# Designing a minibinder against bacterial malonyl-[acyl-carrier protein] O-methyltransferase

Target sequence: MSNGWDESASAWIADMGERGDYGREFVLDAPMMDRVRAKEFEVALDVGCGEGRFCRMMRGCGIQTVGIDPTAALIEHARRRDPEGDYRVGQAEALDFPDQTFDLVVSYLTLIDIPDVARAIAEMARVMRPGGTLLIANLGSFNTAAVNGGWTPGGDGEKRFCIDHYLTERPEWVSWRGIRIQNWHRPLSRYMSLLLEQNLNLRHFSEPEPVGADAATAERYRRVPWFMMMEWEKPKA

Starting binder: TFEEALEKLLERFELEMKVFEEIVEDSEEHGFYNGDGFENQFENIEKDFVKQFERILKQYLSSEKRKELE

The predicted pose of the binder on its target:
């Protein structure tokens, strides 16, 4: 069944440009790279790498990086932009790597695209080395629970962010700028349970705010965070 | 009165649309958003306005008809 990524790939590449969208450039990249730089990682996997932007950032830190994405058009673009990089077509639910291969596994705005998230998380944990790190950026569950785009006029001149059916895991079609894809709403407890079942230890959790934003933008993110970040560690043997 | 009810309706609609337009502009600036969801919101705002206008108008017309019968 199509999730819209094959059809949306060209529009998504155009929307990403060189630096990524607003969320990537101004909210997530700095704190994500802070975690990447916090250890001397040797070999990383970027699950759902898209056109390779975060892979290029990690390779710039000297980390041997493999990027995987199910959308062939995105991988073709990643290879053209970075011919020396290692980009492969593949699915998160069945990672074609041995156990305990990577000391860093990254899922950067990818879990919301994956229908069998339980299998994907299990595969990510399987390919982690003992003592390795799983670094996740995802849409926050308050964001994915949004009704009709979330922010809604209140009738009093104020706006409110409206959510409903928070505990009901469900797919939803979303669209913007010529992109139309299927995302998944999952309550935070769903993600936490799946990750805990892999015997991983939570080392970092945050709901980041934009870096250098004007006061109005900063206030909106403080009212309702858009993203969450998590860092999980696989126990040493 | 009819005039007062209509003025309140128009004021509320104008304020609601101003806030909605600000929401859409802000969301478009930040990229990732749900255009289908915002379309549904706009349609609901328009439908509610039309529904409330029709209700106010029907009440006025009913009242004027009663005055003519007196």
């Amino acid at each position: 069944m199509s999730n819209g990524w094959d059809e949306s790939a060209s529009a998504w590449i155009a929307d990403m440009g060189e630096r990524g969208d607003y969320g990537r450039e101004f909210v997530l990249d700095a704190p994500m790279m802070d975690r990447v730089r916090a250890k001397e990682f040797e070999v990383a996997l970027d699950v759902g790498c898209g056109e390779g932007r975060f892979c290029r950032m990690m390779r710039g830190c000297g980390i041997q990086t493999v990027g995987i994405d199910p959308t062939a058009a995105l991988i073709e673009h990643a290879r053209r932009r970075d011919p020396e990089g290692d980009y492969r077509v593949g699915q998160a639910e069945a990672l074609d790597f041995p156990d305990q291969t990577f000391d860093l596994v990254v899922s950067y705005l990818t879990l919301i695209d994956i229908p069998d998230v339980a299998r994907a998380i299990a595969e990510m944990a399987r390919v982690m080395r003992p003592g390795g790190t799983l670094l996740i950026a995802n849409l926050g569950s308050f964001n994915t629970a949004a009704v009709n785009g979330g922010w809604t006029p209140g009738g009093d001149g104020e706006k409110r962010f409206c959510i409903d059916h928070y505990l009901t895991e469900r797919p939803e079609w979303v669209s913007w700028r010529g992109i139309r894809i299927q995302n998944w709403h999952r309550p935070l407890s769903r993600y936490m349970s799946l990750l805990l079942e892999q015997n991983l230890n939570l080392r970092h959790f945050s709901e980041p705010e934009p870096v250098g934003a004007d006061a109005a933008t900063a206030e909106r993110y403080r009212r309702v965070p858009w993203f969450m970040m998590m860092e999980w560690e696989k126990p040493k043997a | 009165t009819f005039e007062e009810a209509l003025e309140k309706l128009l004021e509320r609609f104008e304020l609601e649309m101003k806030v909605f337009e600000e929401i859409v502009e802000d969301s478009e600036e930040h990229g990732f958003y749900n255009g289908d969801g915002f379309e549904n919101q706009f349609e609901n705002i328009e439908k509610d306005f039309v529904k409330q206008f029709e209700r106010i108008l029907k009440q006025y017309l009913s009242s004027e008809k009663r005055k003519e019968l007196e």

None of these binders has been made or tested, so every structure and binding effect described here is a computed prediction.

## Variant 1: glycine 31 to alanine, tyrosine 33 to phenylalanine, phenylalanine 38 to leucine

The starting binder is the first parent. In its loop, Gly31 grazes the target's Trp176 and Arg177, and Tyr33 rests on that tryptophan. Phe38, in helix 2, lies against target Gly149.

The variant comes out behind in the prediction. Ala31 meets target Asp21 and Trp176, while Leu38 only brushes target Asn148. A backbone hydrogen bond to target Ser175 now comes from binder Phe33 instead of Gly35, suggesting that the loop has shifted.

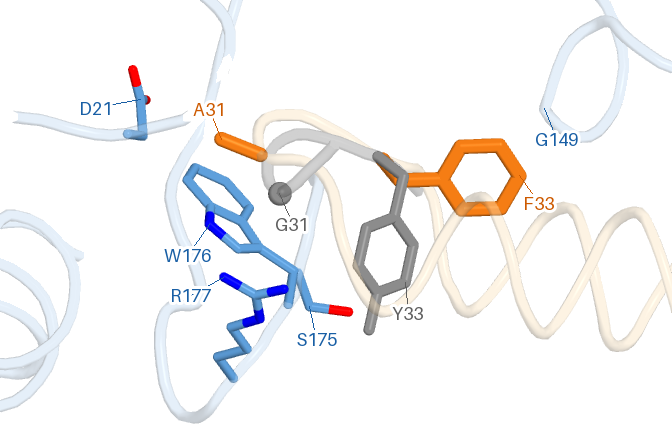
Tyrosine 33 to phenylalanine and glycine 31 to alanine, with old side chains gray, new ones orange, and target residues including Asp21, Ser175 and Trp176 blue. In every panel, a dashed line is a polar contact in that particular model; a bond that most other predictions lack is treated as absent in the text.

## Variant 2: aspartate 26 to tryptophan, phenylalanine 32 to tyrosine, tyrosine 33 to leucine, aspartate 36 to histidine

Binder Asp26 and Asp36 form salt bridges with target Arg220 and Arg180, respectively, and Asp36 also bonds to target Ser175. Phe32 sits among target Leu139, Trp176 and Trp226, with Tyr33 also on Trp176.

Predicted affinity falls. Trp26 leans on target Trp151 and Arg220, and Tyr32 adds a hydrogen bond to target Asn183, but Leu33 loses hold and His36 makes only glancing contact. The new contacts probably cannot repay the lost salt bridges.

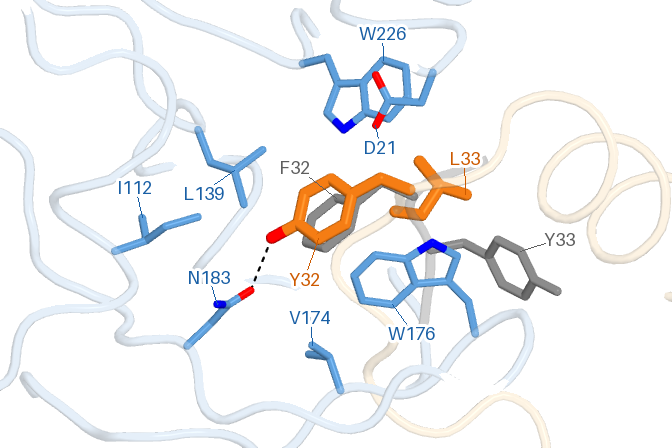
Phenylalanine 32 to tyrosine and tyrosine 33 to leucine, near target Leu139, Trp176, Asn183 and Trp226.

## Variant 3: phenylalanine 32 to glutamate, tyrosine 33 to arginine

Both of these aromatic loop residues touch the target's Trp176, and Phe32 also reaches its Leu139 and Trp226.

The pair is predicted to stabilize the complex, and this variant becomes the parent. Glu32 forms a salt bridge with target Arg220, hydrogen-bonds to Tyr221 and lies against Trp226. Arg33 stretches across target Leu139, Val174 and Trp176 and hydrogen-bonds to Asn183, despite the like charge of target Arg24 nearby. Both side chains seem to suit this mixed surface, their carbon stems covering nonpolar groups while their tips find polar partners.

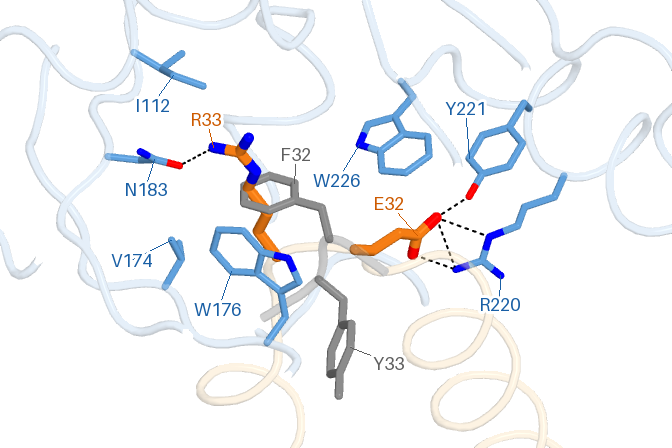
Tyrosine 33 to arginine and phenylalanine 32 to glutamate, among target Trp176, Asn183, Arg220 and Tyr221.

## Variant 4: phenylalanine 20 to tryptophan, histidine 30 to arginine, glycine 31 to arginine

In the binder's first helix, Phe20 skims target Pro153, and His30 contacts target Tyr22 and hydrogen-bonds to Thr217. Gly31 lightly touches target Trp176, Arg177 and Trp226.

The variant lands far behind in the prediction. Trp20 settles on Pro153 and Arg31 pairs with target Asp15, but Arg30 and Arg31 approach target Arg220 and Arg177, respectively. Repulsion may explain why the binder's backbone bonds to target Arg177 and Ser175 disappear.

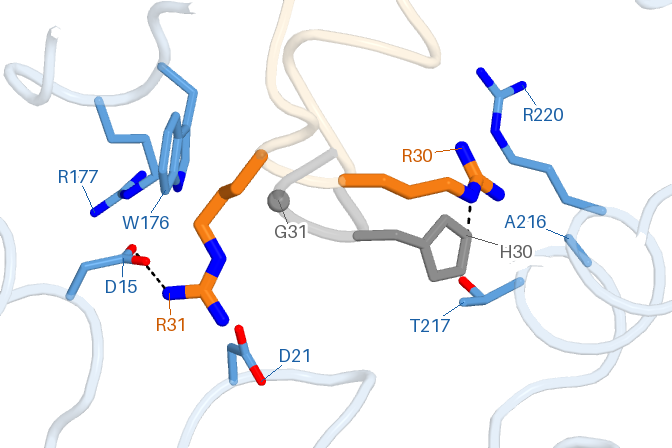
Histidine 30 to arginine and glycine 31 to arginine, near target Asp15, Arg177, Thr217 and Arg220.

## Variant 5: glutamate 16 to methionine, valine 19 to alanine, phenylalanine 20 to leucine, phenylalanine 38 to leucine

Binder Glu16, Val19 and, more faintly, Phe20 all meet target Pro153, with Val19 also on Gly157. Phe38 rests on target Gly149.

Predicted affinity rises, and all four swaps carry forward. Met16 covers target Gly154 and Gly155, Ala19 fits against target Pro153, Gly157 and Lys159, and Leu20 sits on the proline. Leu38 makes only light contact. Binder Glu22 takes over from Asp26 in pairing with Lys159. Smaller side chains at 19 and 20 may let the helix nestle against this glycine-rich stretch, though no single swap can claim the gain.

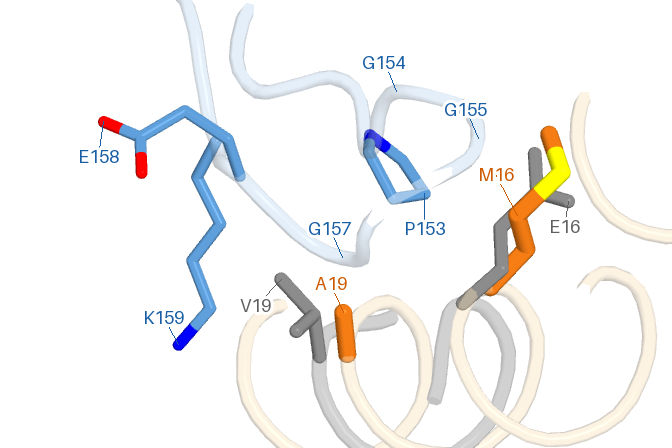
Valine 19 to alanine and glutamate 16 to methionine, along the target stretch from Pro153 to Lys159.

## Variant 6: methionine 16 to proline, glutamate 32 to glutamine, aspartate 36 to serine

Binder Met16 covers target Gly154 and Gly155. Glu32 pairs with target Arg220, and Asp36 with target Arg180 and Ser175.

These swaps are expected to hurt badly. Gln32 keeps target Tyr221 and Trp226 but cannot form the salt bridge, Ser36 finds no lasting partner, and Pro16 retains only Gly155. Removing the acids probably matters, and proline may also strain helix 1.

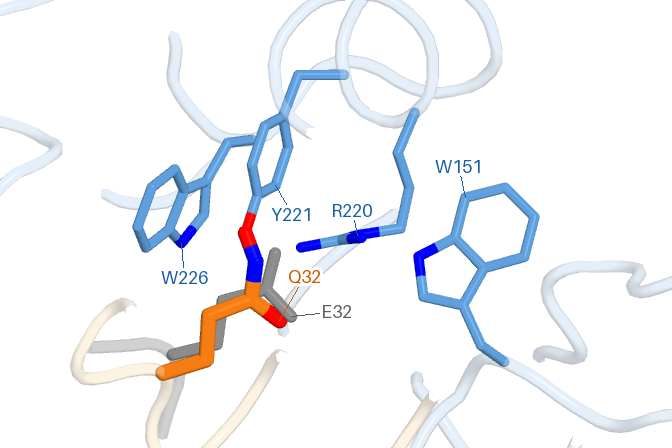
Glutamate 32 to glutamine, beside target Arg220, Tyr221 and Trp226.

## Variant 7: aspartate 26 to glutamate, asparagine 34 to alanine, glycine 35 to glutamate

Binder Asp26 forms a salt bridge with target Arg220. Asn34 hydrogen-bonds to the backbone of target Gly149, and both Asn34 and Gly35 make backbone bonds with target Ser175.

This variant comes out ahead in the prediction and becomes the parent. Glu26 merely grazes target Thr217 and Arg220, and Ala34 touches Gly149 without a hydrogen bond. Glu35 keeps the backbone bond and adds side-chain contact with Ser175, while binder His30 gains a hydrogen bond to target Tyr221. These additions may outweigh the losses, and glutamate may favor helix 2 more than glycine does.

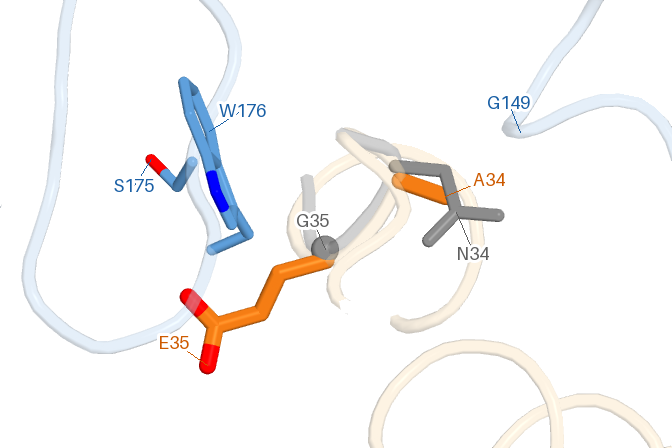
Asparagine 34 to alanine and glycine 35 to glutamate, near target Gly149, Ser175 and Trp176.

## Variant 8: glutamate 26 to glutamine, arginine 33 to threonine, alanine 34 to proline, glutamate 35 to isoleucine

Binder Glu26 skims target Arg220, and Arg33 spans target Leu139, Val174, Trp176 and Asn183. Ala34 touches target Gly149, and Glu35 holds target Ser175.

Predicted affinity falls sharply. Gln26 hydrogen-bonds to Arg220 and Pro34 stays on Gly149. However, Thr33 no longer reaches Leu139 or Asn183, and Ile35 trades the Ser175 bond for contact with Trp176. The weakened grip on these target strands is a likely cause.

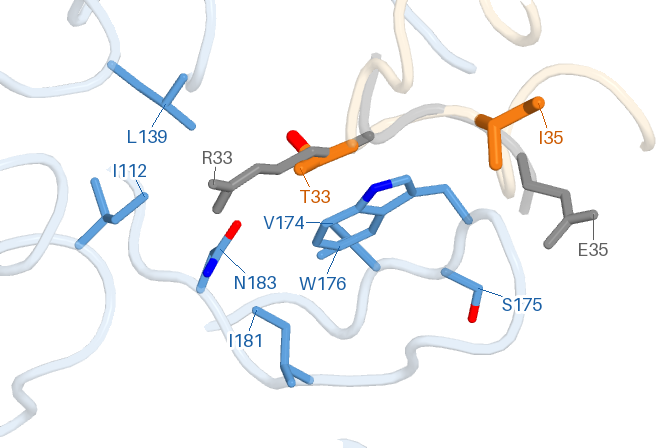
Arginine 33 to threonine and glutamate 35 to isoleucine, near target Leu139, Ser175, Trp176 and Asn183.

## Variant 9: glutamate 32 to alanine, arginine 33 to leucine

Binder Glu32 bonds to target Arg220 and Tyr221, while Arg33 crosses target Trp176 to bond with Asn183.

The swaps are predicted to destabilize the complex greatly. Ala32 keeps only target Trp226, Leu33 just brushes target Ser175 and Trp176, and binder Asp36 loses its bond to Ser175. Only this pair changes, so its length and polar tips appear to matter, though the two shares cannot be separated.

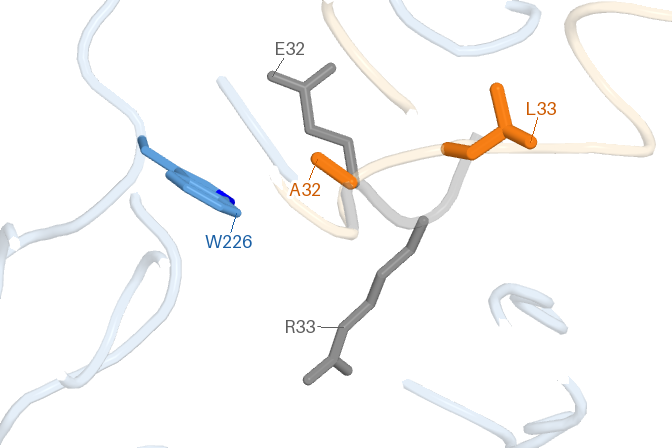
Arginine 33 to leucine and glutamate 32 to alanine near target Trp226, with the parent overlaid on the new pose.

## Variant 10: glycine 31 to glutamine, glycine 37 to aspartate, glutamine 41 to tyrosine, asparagine 44 to threonine

Binder Gly31 grazes target Trp176 and Arg177, and Gly37 and Asn44 graze target Asn148. Gln41 hydrogen-bonds to the backbone of target Asn148 and Trp151.

The prediction puts this variant far behind. Gln31 gains hydrogen bonds to target Asp15 and Tyr22, but Tyr41 loses the glutamine's bonds, Asp37 has no stable partner, and Thr44 stays marginal. The amide at 41 may be hard to replace, and a side chain at 31 may disturb the loop.

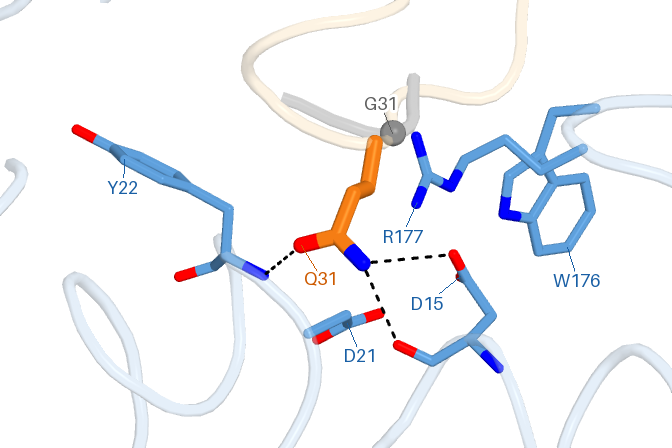
Glycine 31 to glutamine, near target Asp15, Asp21, Tyr22 and Arg177.

## Variant 11: glutamate 26 to aspartate, glutamate 35 to aspartate, glycine 37 to tyrosine, asparagine 40 to aspartate

Binder Glu26 skims target Arg220, and Glu35 holds target Ser175. Gly37 brushes target Asn148, to which Asn40 hydrogen-bonds.

Predicted affinity drops steeply. Asp26 regains the Arg220 salt bridge, Asp35 keeps the backbone bond, and Tyr37 bonds to target Glu172. Asp40 loses Asn148 and binder Ala34 leaves target Gly149, but the contacts do not explain so large a fall.

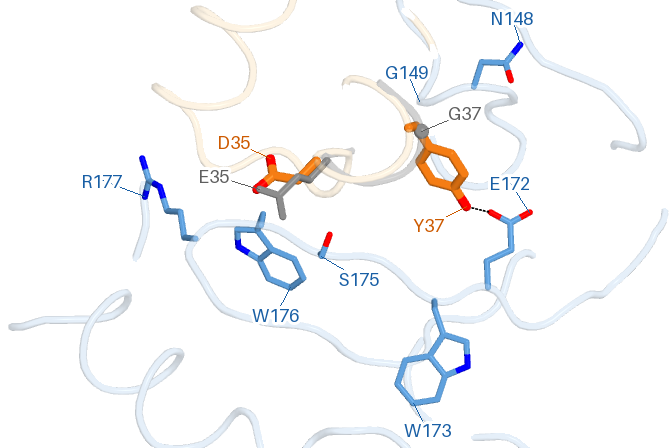
Glutamate 35 to aspartate and glycine 37 to tyrosine, near target Asn148, Glu172 and Ser175.

## Variant 12: methionine 16 to alanine, glutamate 26 to aspartate, arginine 33 to tyrosine

Binder Met16 covers target Gly154 and Gly155, Glu26 grazes target Arg220, and Arg33 reaches target Asn183.

The combination is expected to hurt considerably. Asp26 pairs with Arg220, but Ala16 only skims target Pro153. Tyr33 covers target Leu139, Val174 and Trp176 without bonding to Asn183, and binder His30 loses its bond to target Tyr221. Nonpolar coverage alone seems a poor substitute for the arginine.

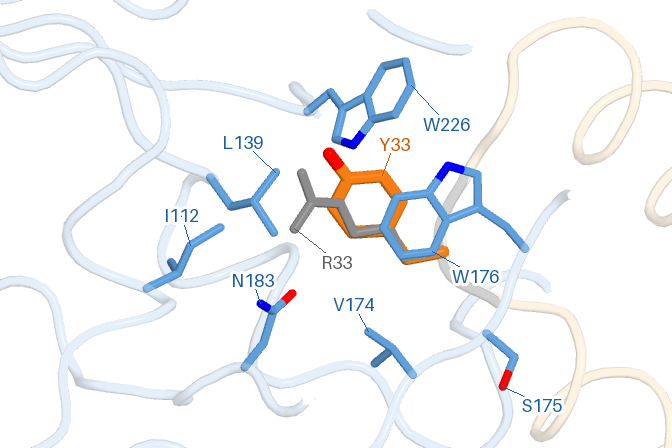
Arginine 33 to tyrosine, among target Leu139, Val174, Trp176 and Asn183.

## Variant 13: leucine 15 to phenylalanine, glutamate 26 to arginine, glutamate 32 to methionine, alanine 34 to isoleucine

Binder Leu15 rests on target Asp156 and Ala34 on target Gly149. Glu26 skims target Arg220, which pairs with Glu32.

The variant falls far behind in the prediction, and its placement is too uncertain to assign contacts. Losing two acids near Arg220 while adding a positive charge is a plausible cause.

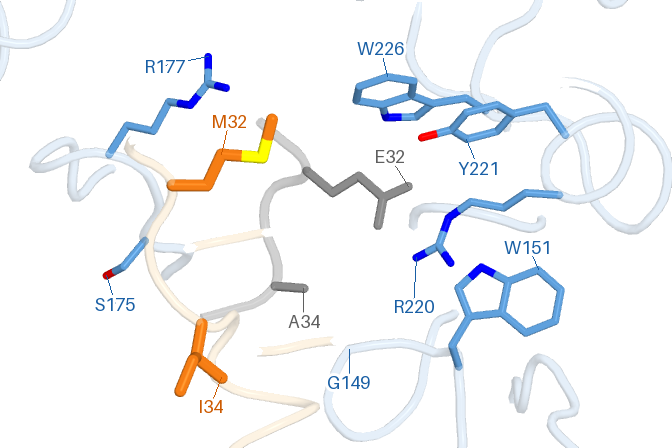
Glutamate 32 to methionine and alanine 34 to isoleucine near target Gly149, Arg220 and Tyr221, with the variant overlaid on the parent's pose.

## Variant 14: alanine 19 to aspartate, glutamate 26 to aspartate, glutamate 29 to asparagine

Binder Ala19 fits against target Pro153, Gly157 and Lys159. Glu26 grazes target Arg220, and Glu29's backbone bonds to target Arg177.

These swaps are predicted to destabilize the complex. Asn29 keeps the backbone bond and Asp26 pairs with Arg220. Asp19 loses Gly157, and binder Arg12, Leu15 and Met16 lose neighboring contacts, suggesting that a charge here nudges helix 1 away.

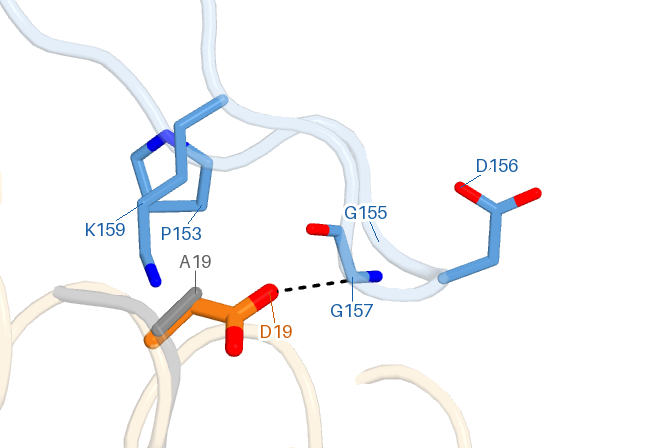
Alanine 19 to aspartate, near target Pro153, Gly157 and Lys159.

## Variant 15: leucine 15 to methionine, alanine 19 to lysine, glutamate 32 to aspartate, glutamate 35 to arginine

Binder Leu15 touches target Asp156, and Ala19 touches target Pro153, Gly157 and Lys159. Glu32 bonds to target Arg220 and Tyr221, and Glu35 to target Ser175.

Predicted affinity falls a long way. Met15 moves to Gly157, and Lys19 keeps only Pro153. Asp32 retains the salt bridge but misses Tyr221, while Arg35 abandons Ser175 for target Glu172 and Asn143. The right charge at 32 may be insufficient without glutamate's reach.

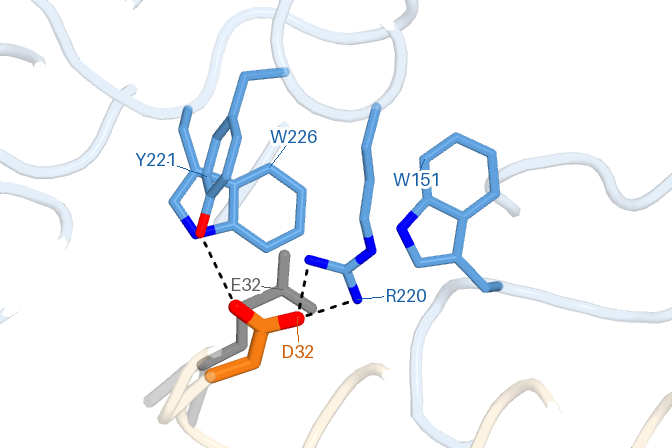
Glutamate 32 to aspartate, beside target Arg220, Tyr221 and Trp226.

## Variant 16: arginine 12 to serine, leucine 15 to glutamate, glutamate 35 to lysine

Binder Arg12 and Leu15 lie against target Gly155 and Asp156, respectively, and Glu35 holds target Ser175.

This set is expected to hurt a great deal. Ser12 bonds to the Gly155 backbone, and Glu15 stays on the similarly acidic Asp156. Lys35 pairs with target Glu172 but approaches target Arg170, and both it and binder Asp36 lose their Ser175 bonds. As with arginine, a positive charge at 35 seems to draw this segment out of place.

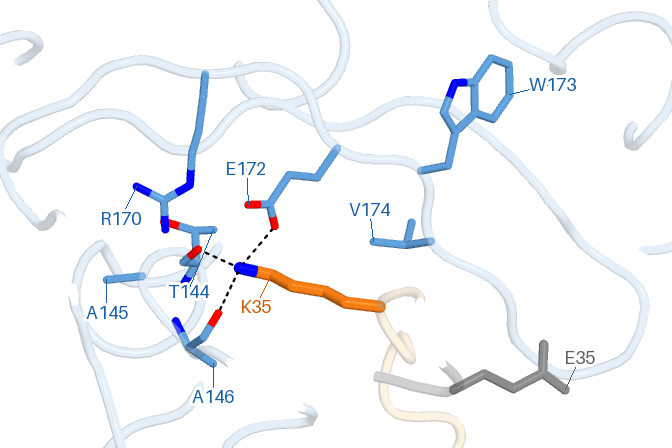
Glutamate 35 to lysine near target Thr144, Arg170 and Glu172, with the parent overlaid on the new pose.

## Variant 17: methionine 16 to arginine, glutamate 21 to lysine, glutamine 52 to threonine, glutamate 54 to lysine

Binder Met16 covers target Gly154 and Gly155, while the other three residues make no lasting contact with the target.

Predicted affinity is essentially unchanged, and the parent stays. Arg16 covers the same glycines plus target Pro153, so its long stem apparently substitutes for methionine. Lys21, Thr52 and Lys54 remain outside the interface.

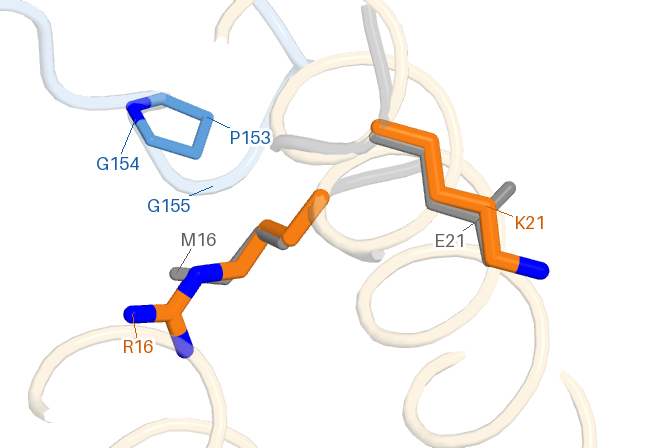
Methionine 16 to arginine and glutamate 21 to lysine, with target Pro153, Gly154 and Gly155.

## Variant 18: leucine 20 to isoleucine, glutamate 26 to methionine, glutamate 32 to glycine

Binder Leu20 sits on target Pro153, Glu26 skims target Arg220, and Glu32 engages target Arg220, Tyr221 and Trp226.

The variant comes out far behind in the prediction, with no reliable binding arrangement. Glycine removes the whole side chain at 32, a likely contributor, although the other swaps may share responsibility.

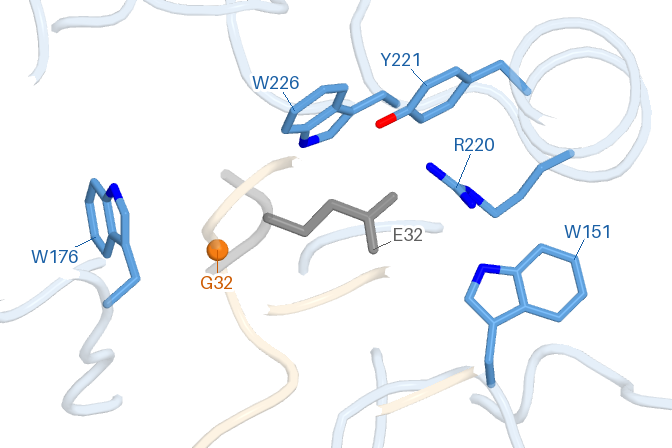
Glutamate 32 to glycine, near target Arg220, Tyr221 and Trp226.

## What this target wants from a binder

The best design is variant 7, which also carries the swaps of variants 3 and 5. It comes out far ahead of the start in the prediction, with a confidently modelled interface.

Final binder: TFEEALEKLLERFELMMKALEEIVEESEEHGERAEDGLENQFENIEKDFVKQFERILKQYLSSEKRKELE

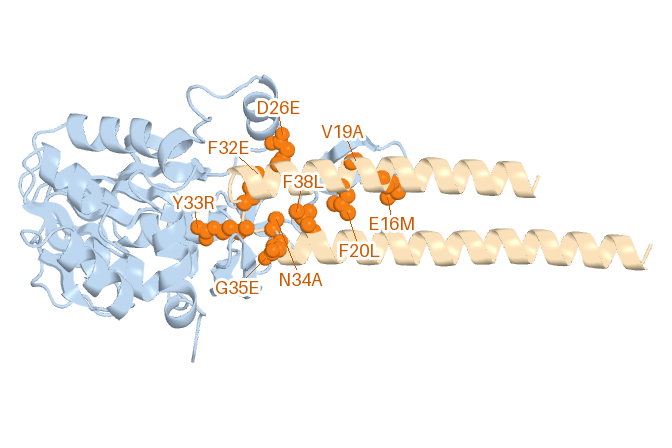
The final complex, with the target pale blue, the binder pale orange, and side chains that differ from the start as orange spheres.

The predictions favor long, charged side chains in the binder's loop: glutamate at 32 for target Arg220, Tyr221 and Trp226, and arginine at 33 to cross target Leu139, Val174 and Trp176 and reach Asn183. Every variant that replaces either falls far behind, though always with multiple swaps. Nearby, they favor histidine at 30 for target Thr217 and Tyr221, glycine at 31 and alanine at 34.

In helix 2, the favored pattern is binder Glu35 and Asp36 holding target Ser175, with Asp36 also pairing with target Arg180. The amides of binder Asn40 and Gln41 supply hydrogen bonds around target Asn148 and Trp151. Along helix 1, the target's stretch from Pro153 to Lys159 appears to prefer a long side chain at binder position 16, a small one at 19 and leucine at 20.

The predictions argue against positive charges near target Arg177 and Arg220, basic residues at binder position 35, and charges at 19. They also discourage trading established bonds for new ones: neither reaching target Glu172 nor restoring the salt bridge at binder position 26 rescues any variant that does so.